# Side-chain replacements in a minibinder against a betaproteobacterial transmembrane protein

The target is a transmembrane protein from Betaproteobacteria, and the sequence used here may represent a single domain of it.

Target sequence: MKSNVSYLGAWLAAAGLAFALAFAAPNDSSVMGRLPAFMAQTLLRQPVTVPEGLPSDRTLALITFKRGQRADVESWIQGMNLRNDPSITWMRMPVLNDPGTLTGRSAVEDRLLQHYTADSERAKMVPVFTDRASFVRSAGLASTDQVYAVVVNRQGEVLARVEGQFDADKAQTLRETLRSQSF

Starting binder, 73 residues: MSEEYRRRALRLLRRKYGDNEDLIEEMLRLMEYLVDFDGEPDDVDEAVRIYERVIRKDLRFRLASGEFRPRRR

Structure prediction before any mutation:
């Protein structure tokens, strides 16, 4: 006679697998991620309400978390010729934890103003003071150790995301997404 | 912020601001925040001087209002 222990174990394993598969069913998470809502401003003091106040319904955000990531951002700006292409709406978006005081925000802004002296650069610089861990999670980013180039709409949906330094194939993905109309 | 950076910052702040412990603590907190953003600089003494100047400028109105007056004994 076969042992009921073996049969019972198979039933429990099958039930557990079926239960796990039911919880693995797709939900409404088809977007790559979503930028959280926040208030920011350019280094020229122009208000930017993210995401609904973004300058275009498809905006290229070059996201950084550390000053040492500036070279990778610059590689995207130069490689995609963003300074000379008015058809692409773009910004630099350094994302930092909120220091909890206006003095702390102003100190970072003064450091950025020291580095970015031209108005054309300042108009594209949008420092963000928020819960950085929450931002990373919401936007679908893997870490703070890389630069991210993302295409985002006014609903905050991440429509395309690449990481690291400029790459021609990654840039093609961004350009195709930027040319596509949101419905 | 490294221990060495913190020690050099504290020395400058105590020399400049004396025993105003509340001001020194606030300036150290803001320096740590700026180092987190900038990364640790190669020339620590120069960086501390620059940060002190930037932070003091941004604290100007709070200083003028007496927010950090030392407690007297």
């Amino acid at each position: 006679m076969k042992s009921n222990v073996s049969y019972l174990g198979a039933w429990l394993a099958a039930a557990g697998l079926a239960f796990a598969l039911a919880f693995a069913a797709p939900n409404d998470s088809s977007v790559m991620g979503r930028l959280p809502a926040f208030m920011a401003q350019t280094l020229l003091r122009q208000p930017v309400t993210v995401p609904e106040g973004l300058p275009s319904d498809r905006t290229l955000a070059l996201i950084t978390f550390k000053r040492g990531q500036r070279a990778d951002v610059e590689s995207w700006i130069q490689g995609m010729n963003l300074r000379n292409d008015p058809s692409i709406t773009w910004m630099r978006m350094p994302v930092l934890n909120d220091p909890g005081t206006l003095t702390g925000r102003s100190a970072v802004e003064d450091r950025l103003l020291q580095h970015y002296t031209a108005d054309s650069e300042r108009a594209k610089m949008v420092p963000v003071f928020t819960d950085r861990a929450s931002f990373v999670r919401s936007a679908g980013l893997a870490s703070t150790d890389q630069v991210y180039a993302v295409v985002v709409n006014r609903q905050g949906e991440v429509l395309a995301r690449v990481e690291g330094q400029f790459d021609a194939d990654k840039a093609q993905t961004l350009r195709e997404t930027l040319r596509s109309q949101s419905f | 912020m490294s221990e060495e950076y913190r020690r050099r910052a504290l020395r400058l702040l105590r020399r400049k601001y004396g025993d105003n412990e509340d001001l020194i603590e606030e300036m150290l907190r803001l320096m740590e925040y700026l180092v987190d953003f900038d990364g640790e600089p190669d020339d620590v003494d120069e960086a501390v001087r620059i940060y002190e100047r930037v932070i003091r400028k941004d604290l100007r109105f709070r200083l003028a209002s007496g927010e950090f007056r030392p407690r007297r004994r």

The target site centers on a helix that includes Thr103, Ala107, Val108, Asp110, Arg111 and His115. Nearby are Leu96 in a strand, Arg70 in another helical segment, and the loop residues Lys66, Arg67, Asn97 and Pro99. All structures and binding outcomes described here are computational predictions, with no experimental measurement behind them.

In the starting model, the binder's helix 2 places Tyr33, Leu34 and Phe37 against largely nonpolar target surface. Binder Asp38, in the following loop, forms salt bridges with target Arg67 and Arg111, while helix 3 meets target Thr103 and Ala107. Each variant is made from the current lead, initially the starting binder, and compared with it. All replacements are in the binder.

## Val35Phe/Ile50Phe

Val35Phe/Ile50Phe is superior by the score and becomes the current lead. In helix 3, Ile50 only grazes target Arg111, whereas Phe50 lies against Ala107, Asp110 and Arg111. A broad ring plausibly suits the surface formed by alanine and the aliphatic parts of these charged residues. Position 35, in helix 2, has no stable target contact before or after. Elsewhere, binder Leu30 gains contact with target Thr103, and binder Phe37 loses target Val108. Because the replacements come together, neither can be credited alone.

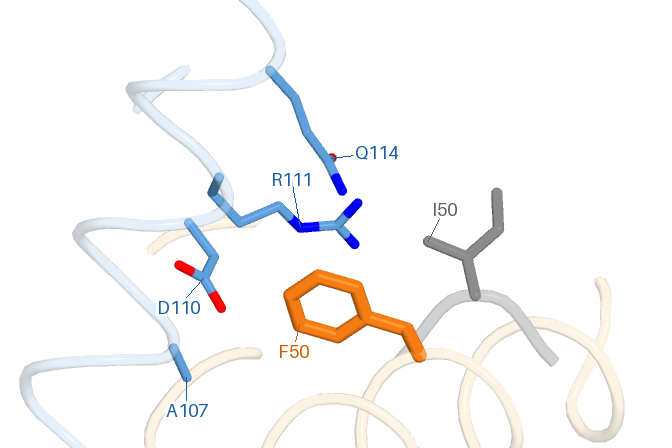
Ile50Phe beside target Ala107, Asp110, Arg111 and Gln114, with the old side chain in gray, the new one in orange and target residues in blue. In every panel, a dashed line is a polar contact in that particular model; the text follows the consensus of the predictions, so the two can differ.

## Tyr33Phe

The Tyr33Phe variant is inferior by the score, so the lead stands. Tyr33, in helix 2, hydrogen-bonds to the backbone of target Asn97 and rests against Pro99, Gly104 and Val108. Phenylalanine retains this packing and adds target Phe129, but lacks the hydroxyl for the hydrogen bond. In this sequence background, the added contact apparently does not compensate.

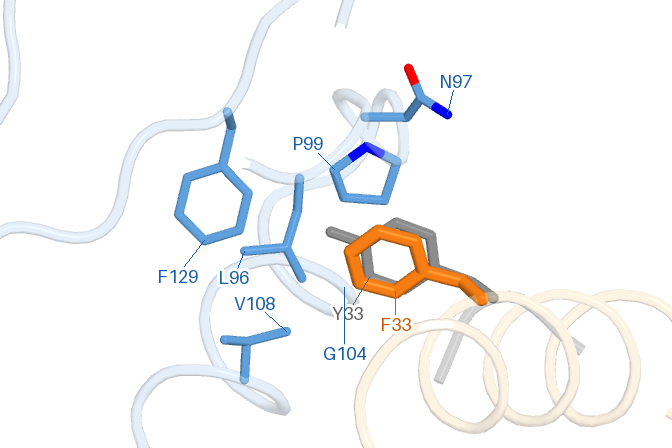
Tyr33Phe with target Leu96, Asn97, Pro99, Gly104, Val108 and Phe129.

## Tyr33Leu/Phe61Arg

Tyr33Leu/Phe61Arg also proves inferior by the score and is not kept. The variant cannot be placed reliably on the target, so its contacts are unknown. It removes both the ring at position 33 and the helix 3 ring that touches target Leu102. Either loss could weaken nonpolar packing.

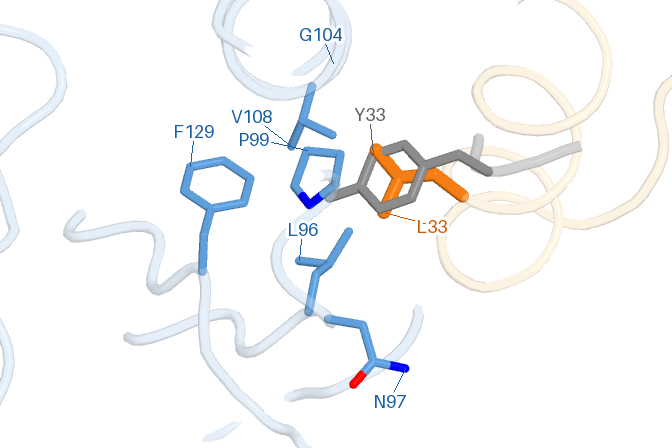
Tyr33Leu with target Leu96, Asn97, Pro99, Gly104, Val108 and Phe129.

## Ala47Asp

With Ala47Asp, the design is superior by the score, and the replacement is carried forward. Ala47, in helix 3, has no persistent target contact, whereas Asp47 forms a salt bridge with target Arg111. This charge pairing probably accounts for the gain, which comes even though binder Phe37 stops packing against target Arg67.

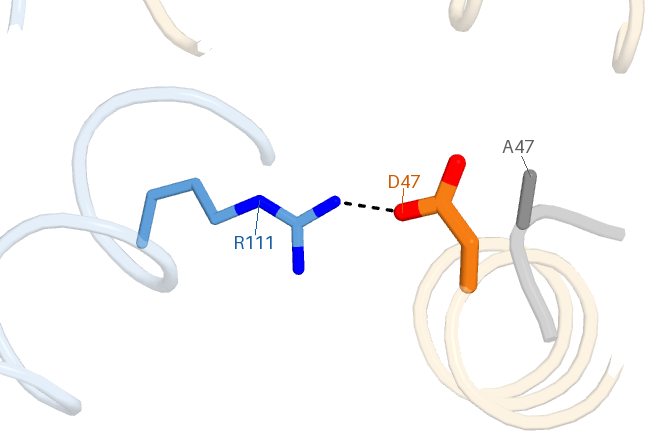
Ala47Asp with target Arg111.

## Pro41Gly

Pro41Gly is markedly inferior by the score and leaves the lead unchanged. Pro41 sits in the loop between helices 2 and 3 without a stable target contact, and the variant has no dependable binding pose. Glycine allows far more backbone freedom than proline, which may unsettle the loop in this background, but the contacts offer no explanation.

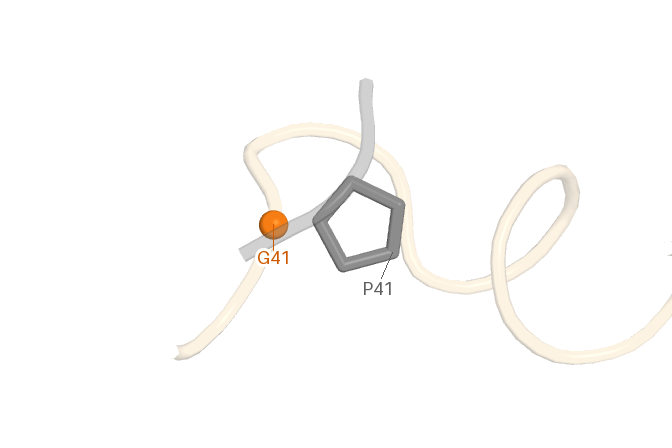
Pro41Gly, with no target residue near enough to draw.

## Leu63Arg

The Leu63Arg variant is far inferior by the score and is discarded. Leu63, in helix 3, does not consistently touch the target, yet replacing it leaves the pose uncertain. Introducing a charge here may disturb the binder's own packing.

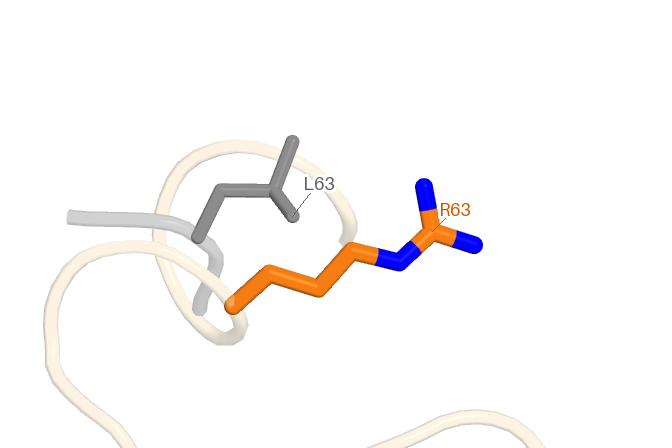
Leu63Arg, with the variant overlaid on the earlier design's pose and no target residue within drawing range.

## Lys16Tyr

Lys16Tyr is superior by the score and joins the lead. Neither residue at this helix 1 position makes a lasting target contact, so the effect appears indirect. Binder Leu30 gains target Gly104, and binder Tyr33 gains packing against target Leu96 and Asn97. In helix 3, Val54 loses contact with target Ser106, and Arg62 loses its hydrogen bond to target Thr103.

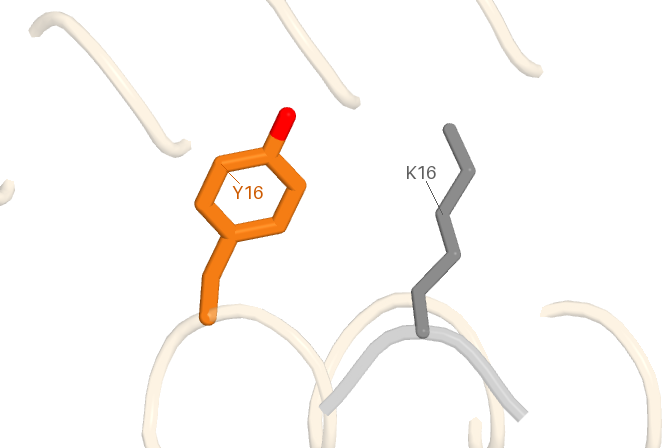
Lys16Tyr, with the old binder overlaid on the new pose and no target residue close enough to show.

## Asp36Phe/Asp38Glu

Together, Asp36Phe and Asp38Glu are inferior by the score, and neither is retained. Position 36, in helix 2, trades a salt bridge with target Arg132 for packing against Lys66. In the loop, Glu38 keeps the backbone hydrogen bond to target Arg67 and touches Arg67 and Arg111, but lacks the salt bridge that Asp38 makes with Arg111. Binder Tyr33 also loses target Leu96. Weaker charge pairing is a likely cause, though it cannot be assigned to one replacement.

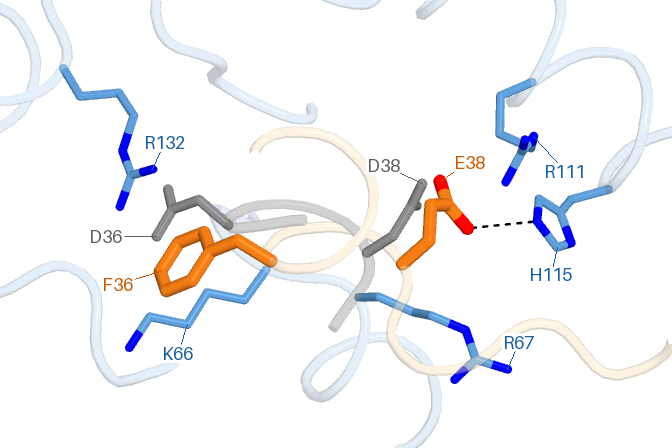
Asp36Phe and Asp38Glu with target Lys66, Arg67, Arg111, His115 and Arg132.

## Tyr33Lys

By the score, Tyr33Lys is greatly inferior, and the lead keeps its tyrosine. That ring lies against target Leu96, Asn97, Pro99 and Val108 and hydrogen-bonds to the Asn97 backbone. With lysine, no reliable pose emerges. A flexible, charged side chain is probably a poor match for this mostly nonpolar patch.

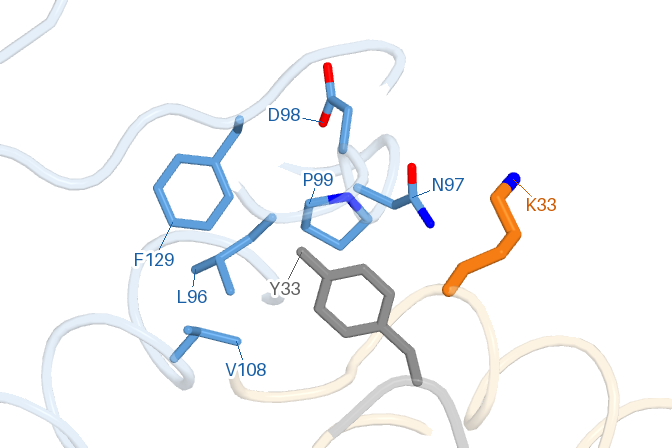
Tyr33Lys with target Leu96, Asn97, Asp98, Pro99, Val108 and Phe129.

## Phe50Trp

Phe50Trp comes out inferior by the score and is set aside. In the current lead, Phe50 covers target Ala107, Asp110, Arg111 and Gln114, while tryptophan retains only Ala107 and Arg111. Binder Tyr33 loses target Leu96, and binder Phe37 gains target Val108 but loses Lys66. The larger ring seems to fit this face of the target helix less well.

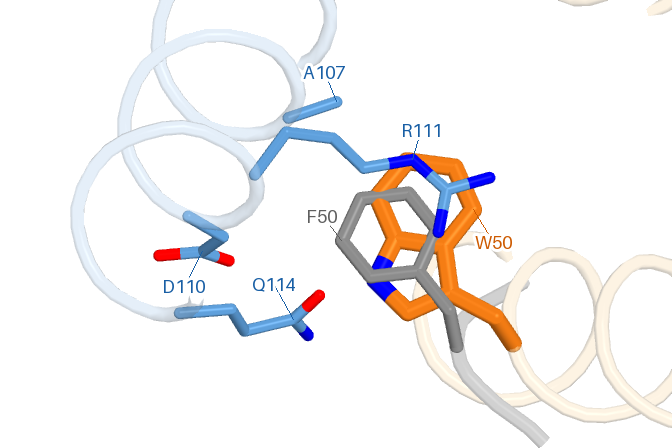
Phe50Trp with target Ala107, Asp110, Arg111 and Gln114.

## Ala64Gln

The Ala64Gln variant is superior by the score and takes over as the current lead. This helix 3 position has no stable target contact with either side chain. Binder Phe37 gains target Val108 as binder Leu34 loses it, and binder Tyr33 loses packing against target Leu96 and Asn97. These shifts do not explain the improvement.

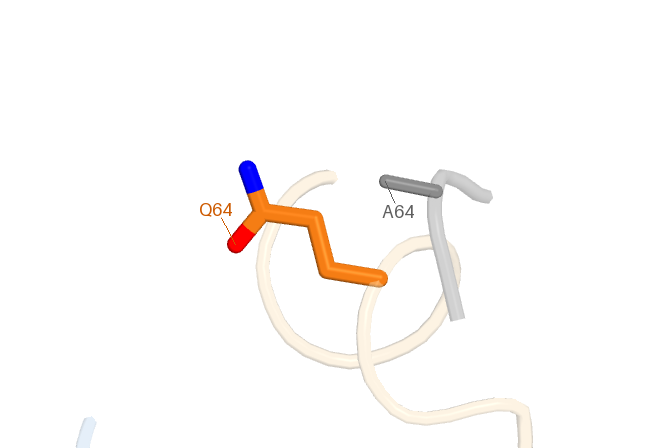
Ala64Gln, with no target residue near enough to draw.

## Glu46Lys

Glu46Lys is inferior by the score and is not adopted. Glu46, in helix 3, brushes target Gln114, whereas lysine makes no persistent contact. So small a contact change explains little, but the charge reversal may be unfavorable near an arginine-rich site.

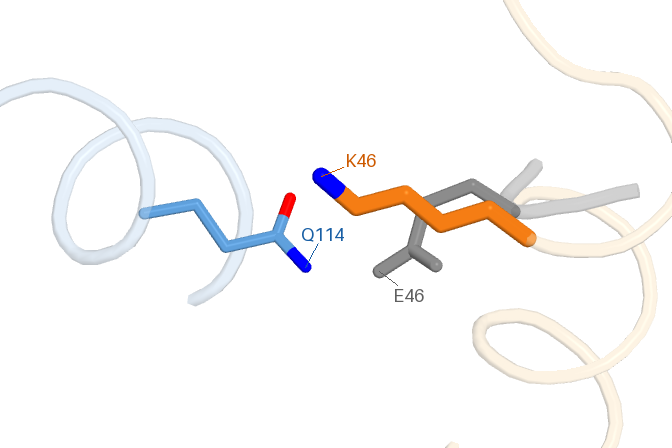
Glu46Lys with target Gln114.

## Phe50Met

Replacing Phe50 with methionine gives a variant far inferior by the score, so phenylalanine stays. Met50 touches only target Arg111, giving up Ala107 and Asp110, and the salt bridge from binder Asp47 to target Arg111 disappears. Taken with the tryptophan result, this suggests that the position needs a particular size and shape as well as hydrophobicity.

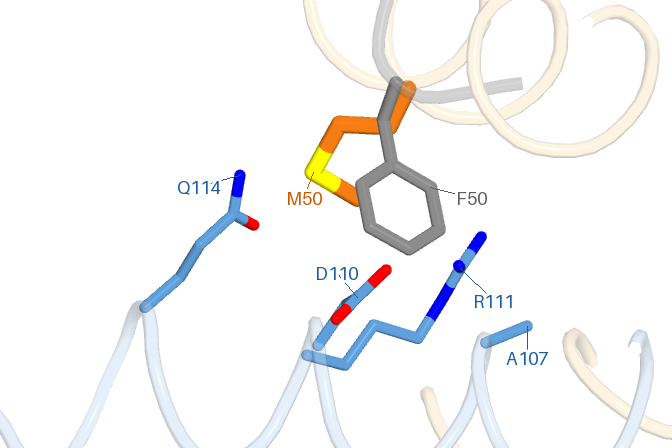
Phe50Met with target Ala107, Asp110, Arg111 and Gln114.

## Tyr33Phe/Pro41Gly

In combination, Tyr33Phe and Pro41Gly are superior by the score, and both enter the lead. Phe33 gives up the hydrogen bond to target Asn97 but adds packing against Leu96 and Asn97 while keeping Pro99 and Val108. Gly41 lightly touches target Arg67, where proline had no stable contact.

The neighboring binder residues also rearrange. Phe35 now rests against target Arg67, and Asp36 forms a backbone-to-backbone hydrogen bond with it. Asp38 loses its backbone hydrogen bond to Arg67 and gains a salt bridge with target Arg70.

Each replacement was inferior alone in an earlier lead. A freer loop may allow helix 2 to settle in a way that suits phenylalanine, but the background has also changed, so the cause remains unresolved.

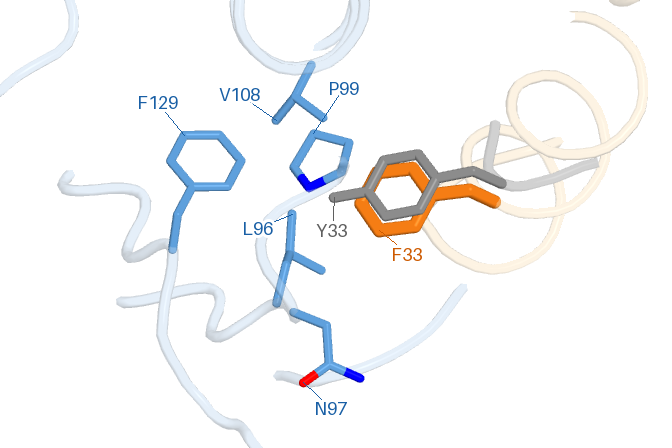
Tyr33Phe with target Leu96, Asn97, Pro99, Val108 and Phe129.

## Asp38Tyr

Asp38Tyr is inferior by the score, by a wide margin, and is dropped. Asp38 forms salt bridges with target Arg70 and Arg111, a backbone hydrogen bond to Arg111 and a hydrogen bond to His115. Tyrosine keeps only the packing against Arg111. Binder Phe37 and Glu40 also lose their interactions with target Arg111, and binder Phe61 loses target Leu102. A compact carboxylate appears to organize this polar network in a way that a bulky, neutral ring cannot.

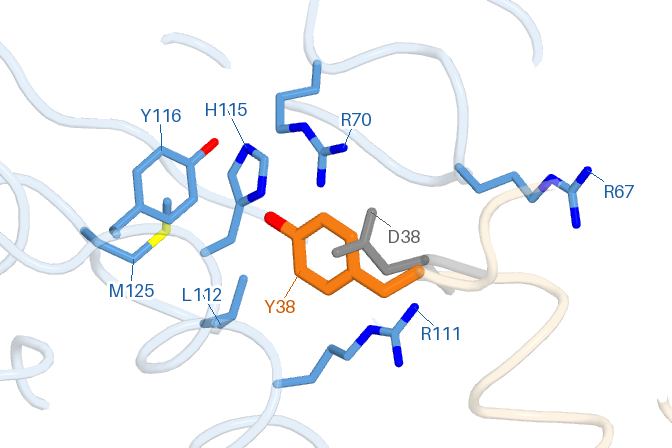
Asp38Tyr with target Arg67, Arg70, Arg111, Leu112, His115, Tyr116 and Met125.

## Asp36Gln

The Asp36Gln variant ranks as inferior by the score, leaving aspartate in place. The backbone-to-backbone hydrogen bond with target Arg67 gives way to marginal contact with Phe65 and Lys66. Target Arg111 also loses its backbone hydrogen bond with binder Asp38 and its salt bridge with binder Glu40. Since glutamine has the same backbone groups, the side chain presumably influences how this segment sits.

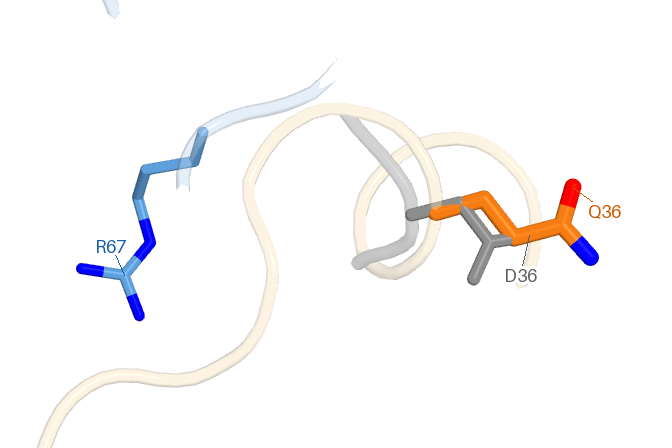
Asp36Gln with target Arg67.

## Phe33Val/Leu34Phe

Phe33Val/Leu34Phe is much inferior by the score and is not carried forward. In the lead, Phe33 covers the target patch around Leu96 and Pro99, and Leu34 meets target Ala107. The variant has no trustworthy pose. Valine may underfill the patch, or phenylalanine may crowd Ala107, and these effects cannot be separated.

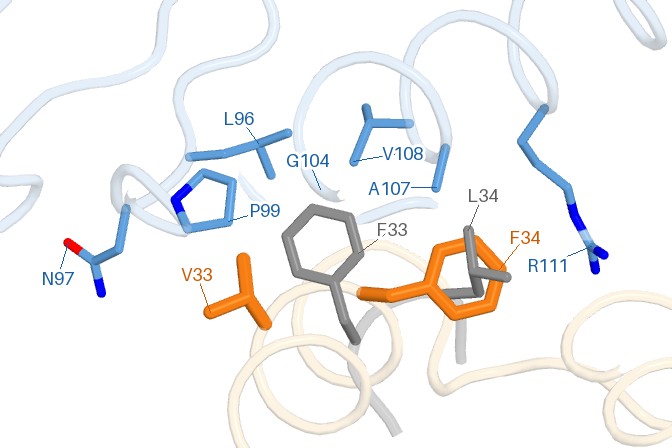
Phe33Val and Leu34Phe with target Leu96, Asn97, Pro99, Gly104, Ala107, Val108 and Arg111.

## Asp36Arg

With Asp36Arg, the design is strongly inferior by the score, and the lead is unchanged. Arg36 only skims target Arg67, and the backbone hydrogen bond is gone. Binder Phe35 loses target Arg67, while binder Asp38 loses its salt bridge to target Arg70 and its backbone hydrogen bond to Arg111. Repulsion from the target's basic residues could explain why the penalty exceeds that of neutral glutamine.

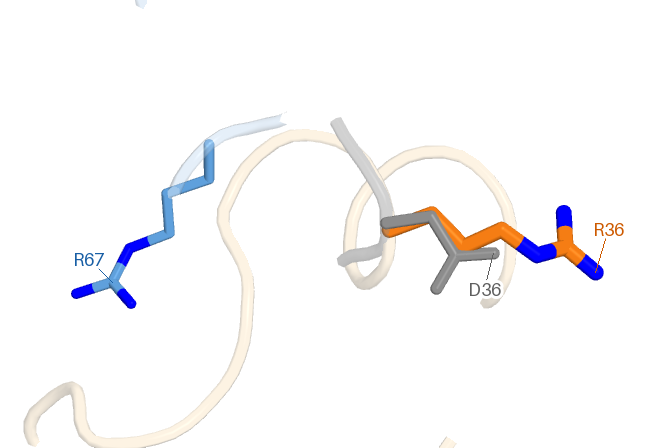
Asp36Arg with target Arg67.

## Final design

The best design overall is the Tyr33Phe/Pro41Gly variant, which differs from the start by Lys16Tyr/Tyr33Phe/Val35Phe/Pro41Gly/Ala47Asp/Ile50Phe/Ala64Gln. It is far superior to the starting binder by the score, and its interface is predicted with confidence.

Final sequence: MSEEYRRRALRLLRRYYGDNEDLIEEMLRLMEFLFDFDGEGDDVDEDVRFYERVIRKDLRFRLQSGEFRPRRR

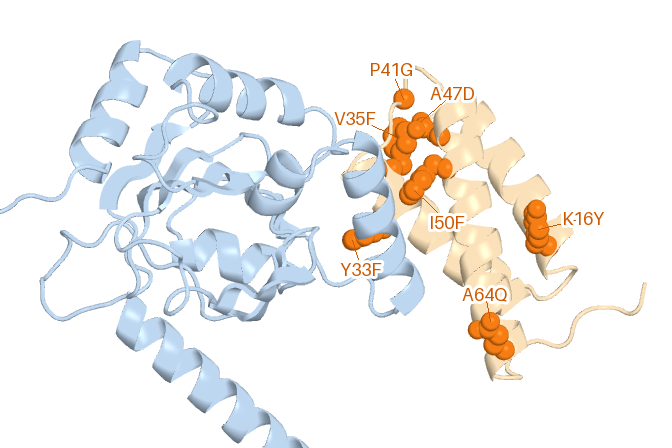
The whole final complex, with the target in pale blue, the binder in pale orange and the side chains that differ from the start as orange spheres.

## What the predictions favor at this site

The predictions favor aromatic packing beside an acidic loop. Binder position 33 suits a ring against target Leu96, Pro99 and Val108, with the choice between tyrosine and phenylalanine depending on the background. Phenylalanine at position 50 suits target Ala107, Asp110 and Arg111 better than tryptophan or methionine does. Binder Phe37, never varied, packs against target Leu96, Val108, Arg111 and Leu112. Binder Leu30, Leu34, Val54 and Phe61 extend the nonpolar contact along the target helix.

Around the target's arginines, the models favor acidic side chains. Binder Asp38, Glu40 and Asp47 converge on target Arg111, and Asp38 also reaches Arg70 and His115. The backbone of the binder's 36–40 segment hydrogen-bonds to target Arg67, with aspartate preferred at position 36.

The predictions argue against positive charge at binder positions 33, 36, 46 and 63, a bulky neutral residue at 38, and loss of the ring at 33. Positions with little or no target contact, such as 16, 41 and 64, also affect predicted binding, and a replacement disfavored in one background may be favored as part of another.